Design review: a 91-residue helical minibinder against the sigma subunit of a plant AP complex

The target is the sigma subunit of an adaptor protein (AP) complex from green plants, part of the machinery that sorts cargo into coated vesicles. The sequence used may be one domain of it.

Target sequence: MIKCFIVVNNTGVPRLTKFYEHCTPERQQELVRNVFEALHSRADGLCNFVEDAKRFGKGVKLIYRHFATLYFAALVDENESELGILDLIHVFVETLDSCFENVCELDLVFNSGKAYAVLDEIIMAGAVIETSSQAVLRRVDEIARAERFGVGIAHAK

The binder is a small helical protein that meets the target mainly through its second and third helices.

Starting binder sequence: DSPFARAARRILRKYGIEEGLGPQQISAMANMVIAAVEKGEEEKADMMLRKVHKYSVQAGMSKEVASEMVAEIRVAVEDYFAELRRRRRAQ

The surface it covers is mixed. L106, V109 and F110 of the target offer a greasy patch on a helix, with C104 in the loop just before it. Around that patch sit charged and polar groups: E105 and D107 on the same helix, R15 on a strand, and N111 in a loop. In the starting design, binder helix 2 lays Q25, A28, M29 and M32 along the patch, while Q24 hydrogen-bonds to R15. On helix 3, K51 reaches the backbone of F100, E101 and N102 and forms a salt bridge with D107. Its neighbor Y55 packs against L106, D107 and F110 and hydrogen-bonds to D107 and N111. M48 touches C104, and A59 touches F110.

Everything below, structures and outcomes alike, is computed from predicted complexes judged at their interface; nothing has been measured. Each round starts from the best design so far, the incumbent.

Round 1 tests S56T on binder helix 3. If we introduce S56T, what we will see is looser predicted binding, so the starting design remains the incumbent. Neither the serine nor the threonine steadily touches the target. The differences lie nearby: A28 gains packing on V109, but Y55 loses its hydrogen bond to N111 and A59 loses F110. The extra methyl group is small, and one reading is that these neighboring losses outweigh the gain.

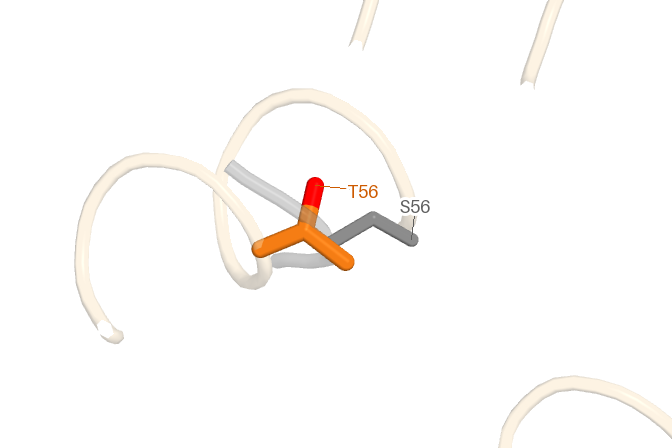
Close-up of S56T, with the old side chain in gray and the new one in orange; no target residue, which would be blue, is close enough to be drawn. Each close-up shows one of several predicted models, with close polar atoms joined by dashes; the discussion ignores those that don't recur across predictions.

Round 2 combines Q25H, A35L and K51E. The Q25H/A35L/K51E variant is predicted to lose a great deal of affinity for the target, and the incumbent stays. In the incumbent, Q25 packs on F110, A35 only grazes T69, and K51 holds the F100 to N102 backbone and D107. The variant has no reliably predicted placement, so no new contacts can be read. K51E puts a negative charge where a positive one faced D107, a likely source of repulsion, but the three mutations are not separated here.

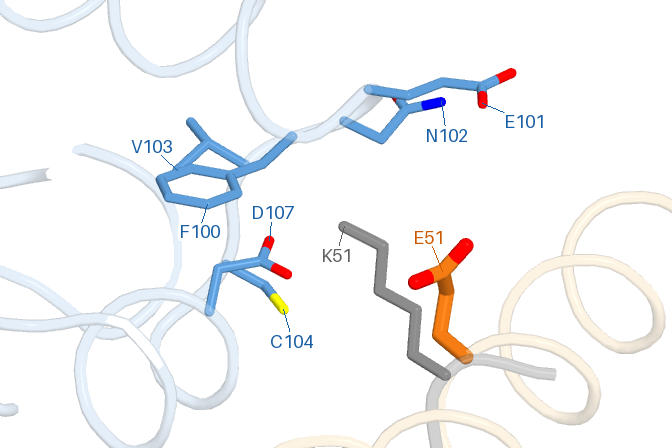
Close-up of K51E, with the variant laid onto the earlier design's pose, near target residues F100, E101, N102, V103, C104 and D107.

Round 3 combines Q25I and N31S on helix 2 with A82E on helix 4. It would seem that Q25I/N31S/A82E leaves predicted affinity for the target much higher, and this variant becomes the incumbent. I25 still packs on F110, now with a greasy side chain against an aromatic one, which plausibly suits the site better than glutamine's polar end. Position 31 moves from a slight touch on E105 to a slight touch on T69, and position 82 has no steady contact before or after. K51 gains packing on C104, while M29 gives up F110. The gain belongs to the trio, since no single change is isolated.

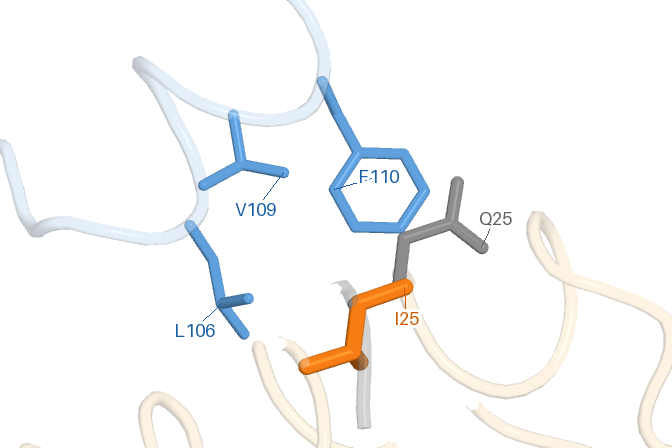
Close-up of Q25I near target residues L106, V109 and F110.

Round 4 tests F81L on helix 4, away from the target. In the F81L variant, the bond with the target is predicted to be stronger than in the incumbent, and the mutation is carried forward. Neither side chain touches the target, yet the binder settles differently. L21 now packs on F110, S27 hydrogen-bonds to R15 and S31 hydrogen-bonds to E105. In exchange, M29 and Y55 lose L106, and M48 loses C104. Leucine is smaller than phenylalanine, so the effect may come through packing inside the binder, though the contacts alone cannot show that.

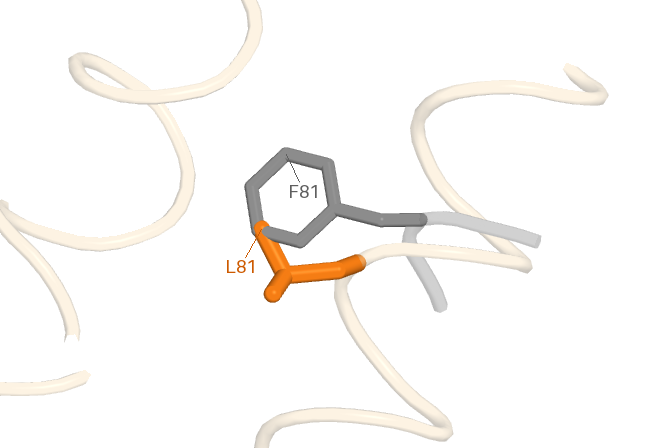
Close-up of F81L, with the old binder laid onto the new pose; no target residue is close enough to be drawn.

Round 5 combines L21K, M32Q and Y55F. The L21K/M32Q/Y55F variant shows strongly reduced predicted binding to the target, so the incumbent stands. There, L21 packs on F110, M32 spans T69, C104, E105 and L106, and Y55 packs on D107 and F110 with a hydrogen bond to D107. The variant's placement is too uncertain to give new contacts. Two greasy side chains become charged or polar beside a greasy patch, a plausible cost, but the share of each mutation is unknown.

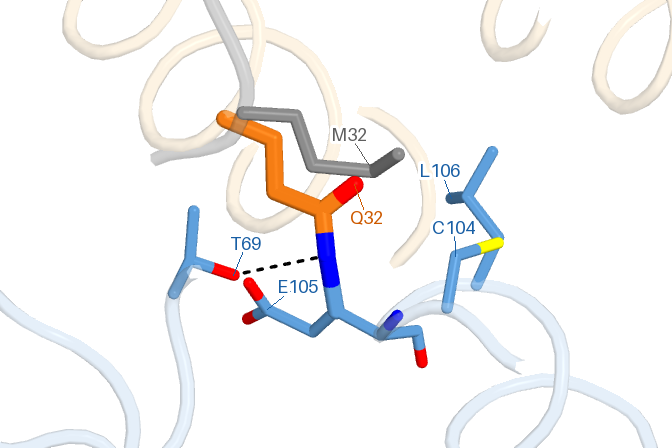
Close-up of M32Q near target residues T69, C104, E105 and L106.

Round 6 tests Q24M at the R15 end of helix 2. The computed interface of Q24M with the target is likely worse than that of the incumbent, which is kept. Q24 only lightly meets R15 and V109. M24 packs on V109 and its backbone hydrogen-bonds to R15, so on paper the local contacts improve. The contacts therefore do not explain the result.

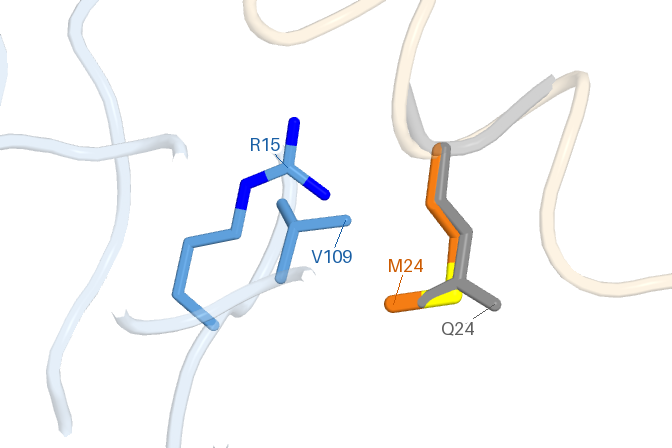
Close-up of Q24M near target residues R15 and V109.

Round 7 combines A28Y, A35L and V52A. If we introduce A28Y/A35L/V52A, what we will see is much looser predicted binding, and the incumbent is unchanged. A28 packs on E105 and L106; Y28 packs on C104 and L106 instead. L35 loses the faint touch on N10 and T69, and A52 merely brushes L106, as V52 did. The whole pose shifts. Y55 regains L106 and N111 and M47 reaches N102, but S27 loses R15, S31 loses E105 and M32 loses C104. A bulky tyrosine replacing a small alanine could well push the helix out of place, although the three changes arrive together.

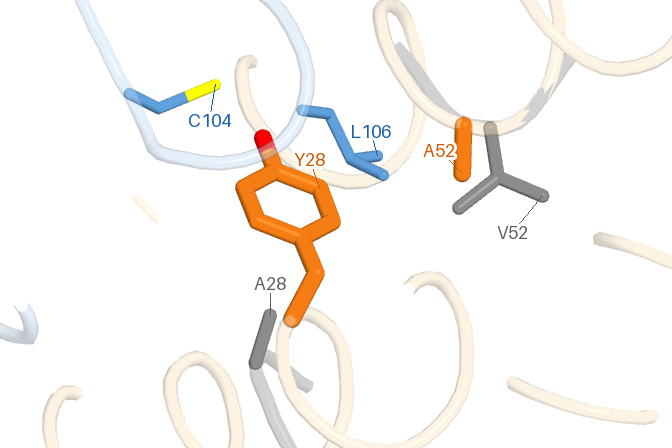
Close-up of A28Y and V52A, with the old binder laid onto the new pose, near target residues C104 and L106.

Round 8 combines L21N, V52D and Y55F. The L21N/V52D/Y55F variant is predicted to lose much of its affinity for the target, and the incumbent carries on. Before the change, L21 packs on F110, V52 lightly meets L106, and Y55 engages D107 and F110. Afterward the predicted placement is unreliable, so the new contacts are unknown. Polar asparagine and charged aspartate are poor partners for F110 and L106, which may contribute, but the round cannot divide the blame.

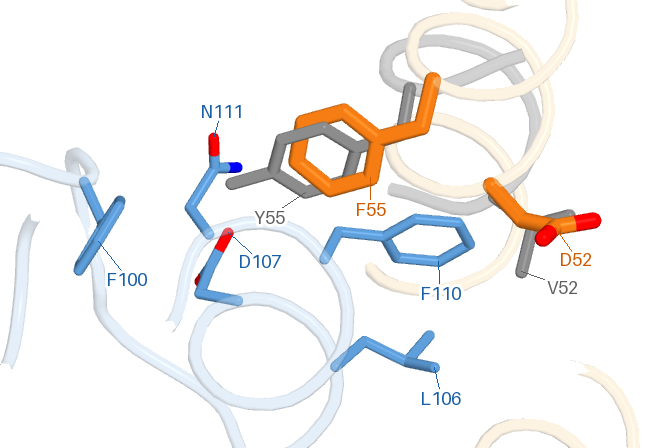
Close-up of Y55F and V52D near target residues F100, L106, D107, F110 and N111.

Round 9 tests Y55T alone. It would seem that Y55T leaves predicted affinity for the target about where it was, and the incumbent is retained. T55 still packs on F110 but gives up both the packing and the hydrogen bond that Y55 made with D107. L21 also loses F110. Since so much contact disappears at so little predicted cost, tyrosine's grip on D107 may be worth less than it looks.

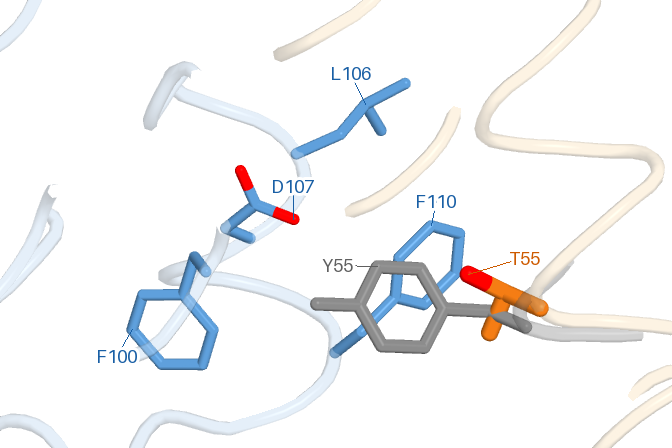
Close-up of Y55T near target residues F100, L106, D107 and F110.

Round 10 tests L21Q alone. In the L21Q variant, the bond with the target is predicted to be far weaker than in the incumbent, which stays. L21 packs on F110; Q21 makes no steady contact. M29 gains L106, M47 trades C104 for N102, and M48 gains C104, but S27 loses its hydrogen bond to R15 and M32 loses T69. The likely reason is polarity: glutamine is a poorer match than leucine for the greasy ring of F110.

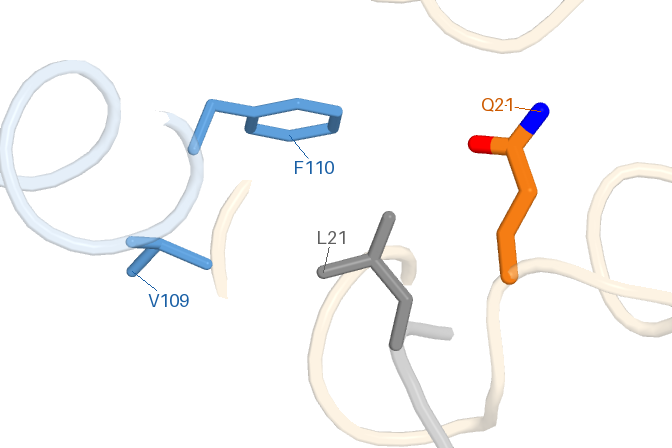
Close-up of L21Q near target residues V109 and F110.

Round 11 combines Q24E and A28N on helix 2 with E64D on helix 4. The Q24E/A28N/E64D variant shows severely reduced predicted binding to the target, and it is set aside. E24 forms a salt bridge with R15, where Q24 had only a light touch. N28 keeps L106 but loses E105, and position 64 has no steady contact either way. The pose moves: M29 and Y55 gain L106 and Y55 gains N111, while L21 loses F110, S27 loses R15 and S31 loses E105. The new salt bridge apparently does not pay for those losses, and no one mutation can be singled out.

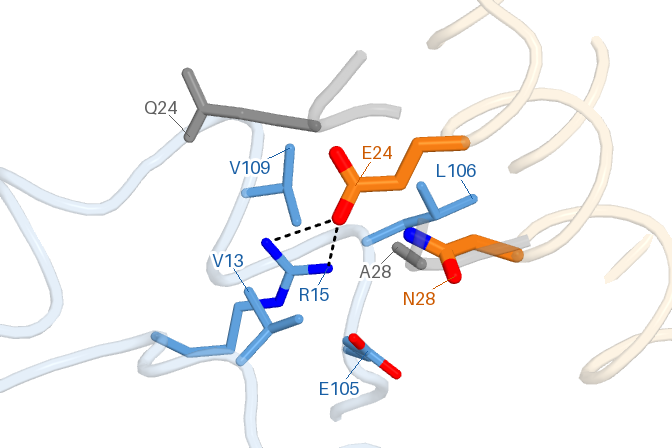
Close-up of A28N and Q24E near target residues V13, R15, E105, L106 and V109.

Round 12 tests Y55G, removing the side chain altogether. The computed interface of Y55G with the target is likely better than that of the incumbent, and glycine is carried forward. Y55 packs on D107 and F110 and hydrogen-bonds to D107; G55 only grazes F110. Meanwhile K51 and V52, both on the same helix, gain packing on L106. The inference is that clearing a bulky ring lets these neighbors sit closer to the greasy patch.

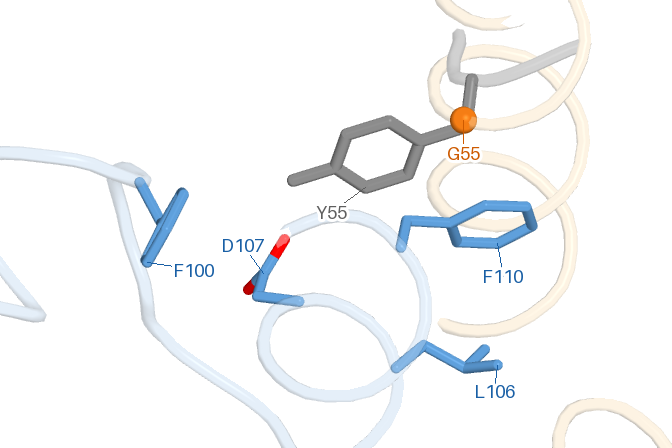
Close-up of Y55G near target residues F100, L106, D107 and F110.

Round 13 tests V52M. If we introduce V52M, what we will see is far looser predicted binding, so the incumbent holds. V52 packs on L106, whereas the methionine variant has no dependable predicted placement and no contacts to compare. Both side chains are greasy, so polarity is not the issue; methionine's greater length may simply not fit here.

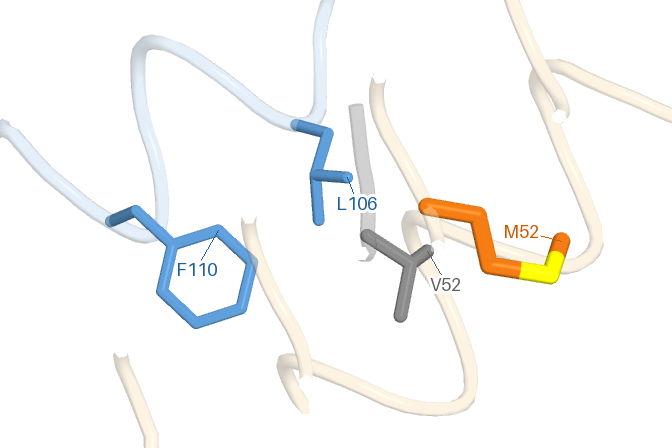
Close-up of V52M near target residues L106 and F110.

Round 14 combines K51W, K54F and G55Y, the last of which restores the original tyrosine. The K51W/K54F/G55Y variant is predicted to lose affinity for the target heavily, and the incumbent remains. K51 holds the backbone of F100 and E101, packs on C104, L106 and D107, and forms a salt bridge with D107. K54 has no steady contact and G55 barely meets F110. The variant cannot be placed with confidence. Tryptophan lacks the positive charge that answers D107, a plausible part of the loss, but the mutations are not tested apart.

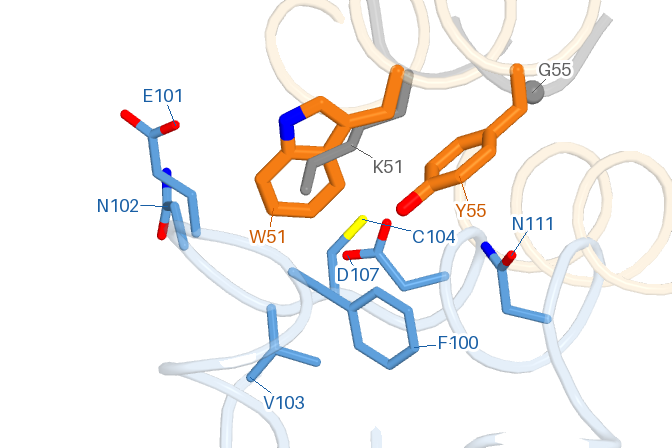
Close-up of K51W and G55Y, with the variant laid onto the earlier design's pose, near target residues F100, E101, N102, V103, C104, D107 and N111.

Round 15 tests Q24E alone. It would seem that Q24E leaves predicted affinity for the target much lower, and the incumbent is kept. In the incumbent, Q24 packs on V109 and its backbone hydrogen-bonds to R15. E24 has no steady contact, despite a charge that should attract R15. The pose shifts, with A28 trading E105 for V109 and M29 gaining F110, while L21 loses F110 and S27 loses R15. Charge matching alone evidently does not secure this corner; why the pose moves is not clear from the contacts.

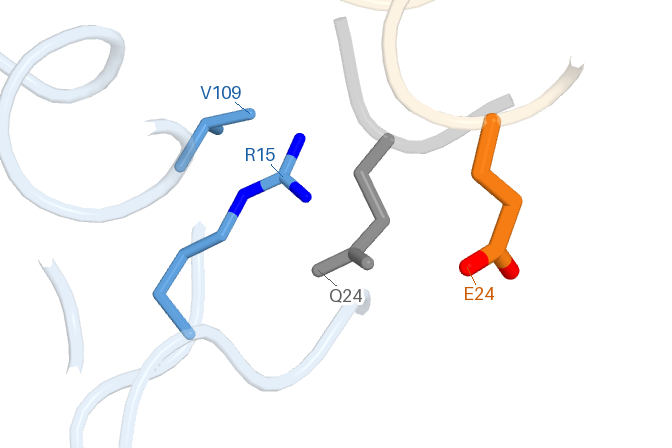
Close-up of Q24E near target residues R15 and V109.

Round 16 tests G55V. In the G55V variant, the bond with the target is predicted to be weaker than in the incumbent, which stays in place. V55 packs on F110 where glycine only brushed it, but L21 loses F110, and K51 and V52 lose L106. The added bulk probably wins its own contact at its neighbors' expense.

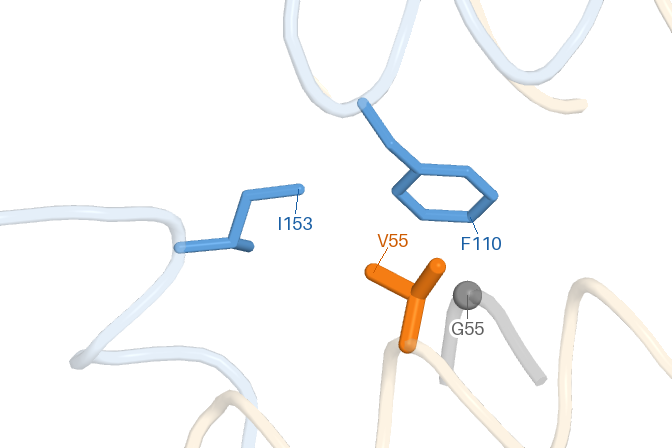
Close-up of G55V near target residues F110 and I153.

Round 17 combines S27Q, S31V and G55A. The S27Q/S31V/G55A variant shows greatly reduced predicted binding to the target, and the incumbent is not replaced. S27 hydrogen-bonds to R15, S31 packs on N9 and hydrogen-bonds to E105, and G55 lightly touches F110. The variant's placement is not predicted reliably. Valine's side chain cannot hydrogen-bond as serine's can, which may matter at position 31, but the three effects remain tangled.

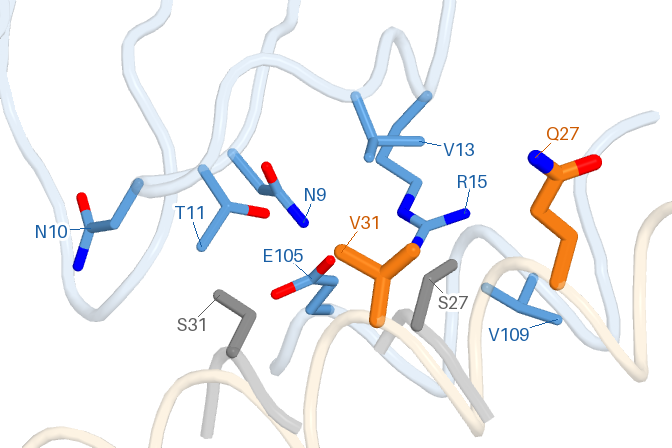
Close-up of S31V and S27Q, with the variant laid onto the earlier design's pose, near target residues N9, N10, T11, V13, R15, E105 and V109.

The best design overall is the one from round 12, carrying Q25I/N31S/A82E, F81L and Y55G. It is predicted to bind far better than the starting design, with a confidently predicted interface.

Final binder sequence: DSPFARAARRILRKYGIEEGLGPQIISAMASMVIAAVEKGEEEKADMMLRKVHKGSVQAGMSKEVASEMVAEIRVAVEDYLEELRRRRRAQ

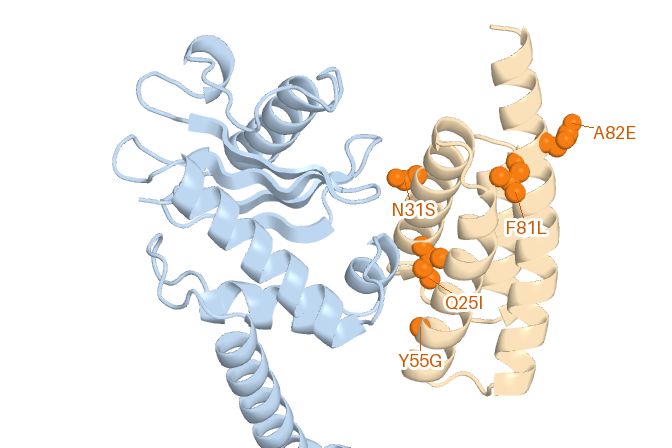
The whole final complex, with the target in pale blue, the binder in pale orange, and the side chains that differ from the start as orange spheres.

What this target wants, as far as the predictions favor anything, is a greasy core with a few well-placed polar contacts around it. For the patch formed by L106, V109 and F110, they favor leucine at binder position 21, where glutamine alone is costly and lysine and asparagine appear only in failing groups. Isoleucine at 25 belongs to a successful trio, so its own share is unproven. Valine at 52 is favored over the longer methionine; alanine and aspartate there were tried only in losing combinations. M32 bridges several target residues, and its one replacement, glutamine, also came in a losing group.

At position 55, less is more: glycine is predicted to do best, threonine about matches tyrosine, and valine falls behind glycine. A contact gained there can cost L21, K51 and V52 theirs.

Around the edge, K51 is worth keeping for its positive charge near D107 and its reach to the F100 and E101 backbone, though both replacements were tested only alongside other changes. Serines at 27 and 31 suit R15 and E105, with the same caution. Position 28 seems to want something small, but tyrosine and asparagine there were never tested alone. At 24, keep glutamine: methionine and glutamate each lower predicted affinity, even though glutamate looks like a natural partner for R15.

Finally, check the pose as well as the local contact. F81L helps and S56T hurts in the predictions without either residue touching the target, and several variants gain contacts yet are still predicted to bind worse.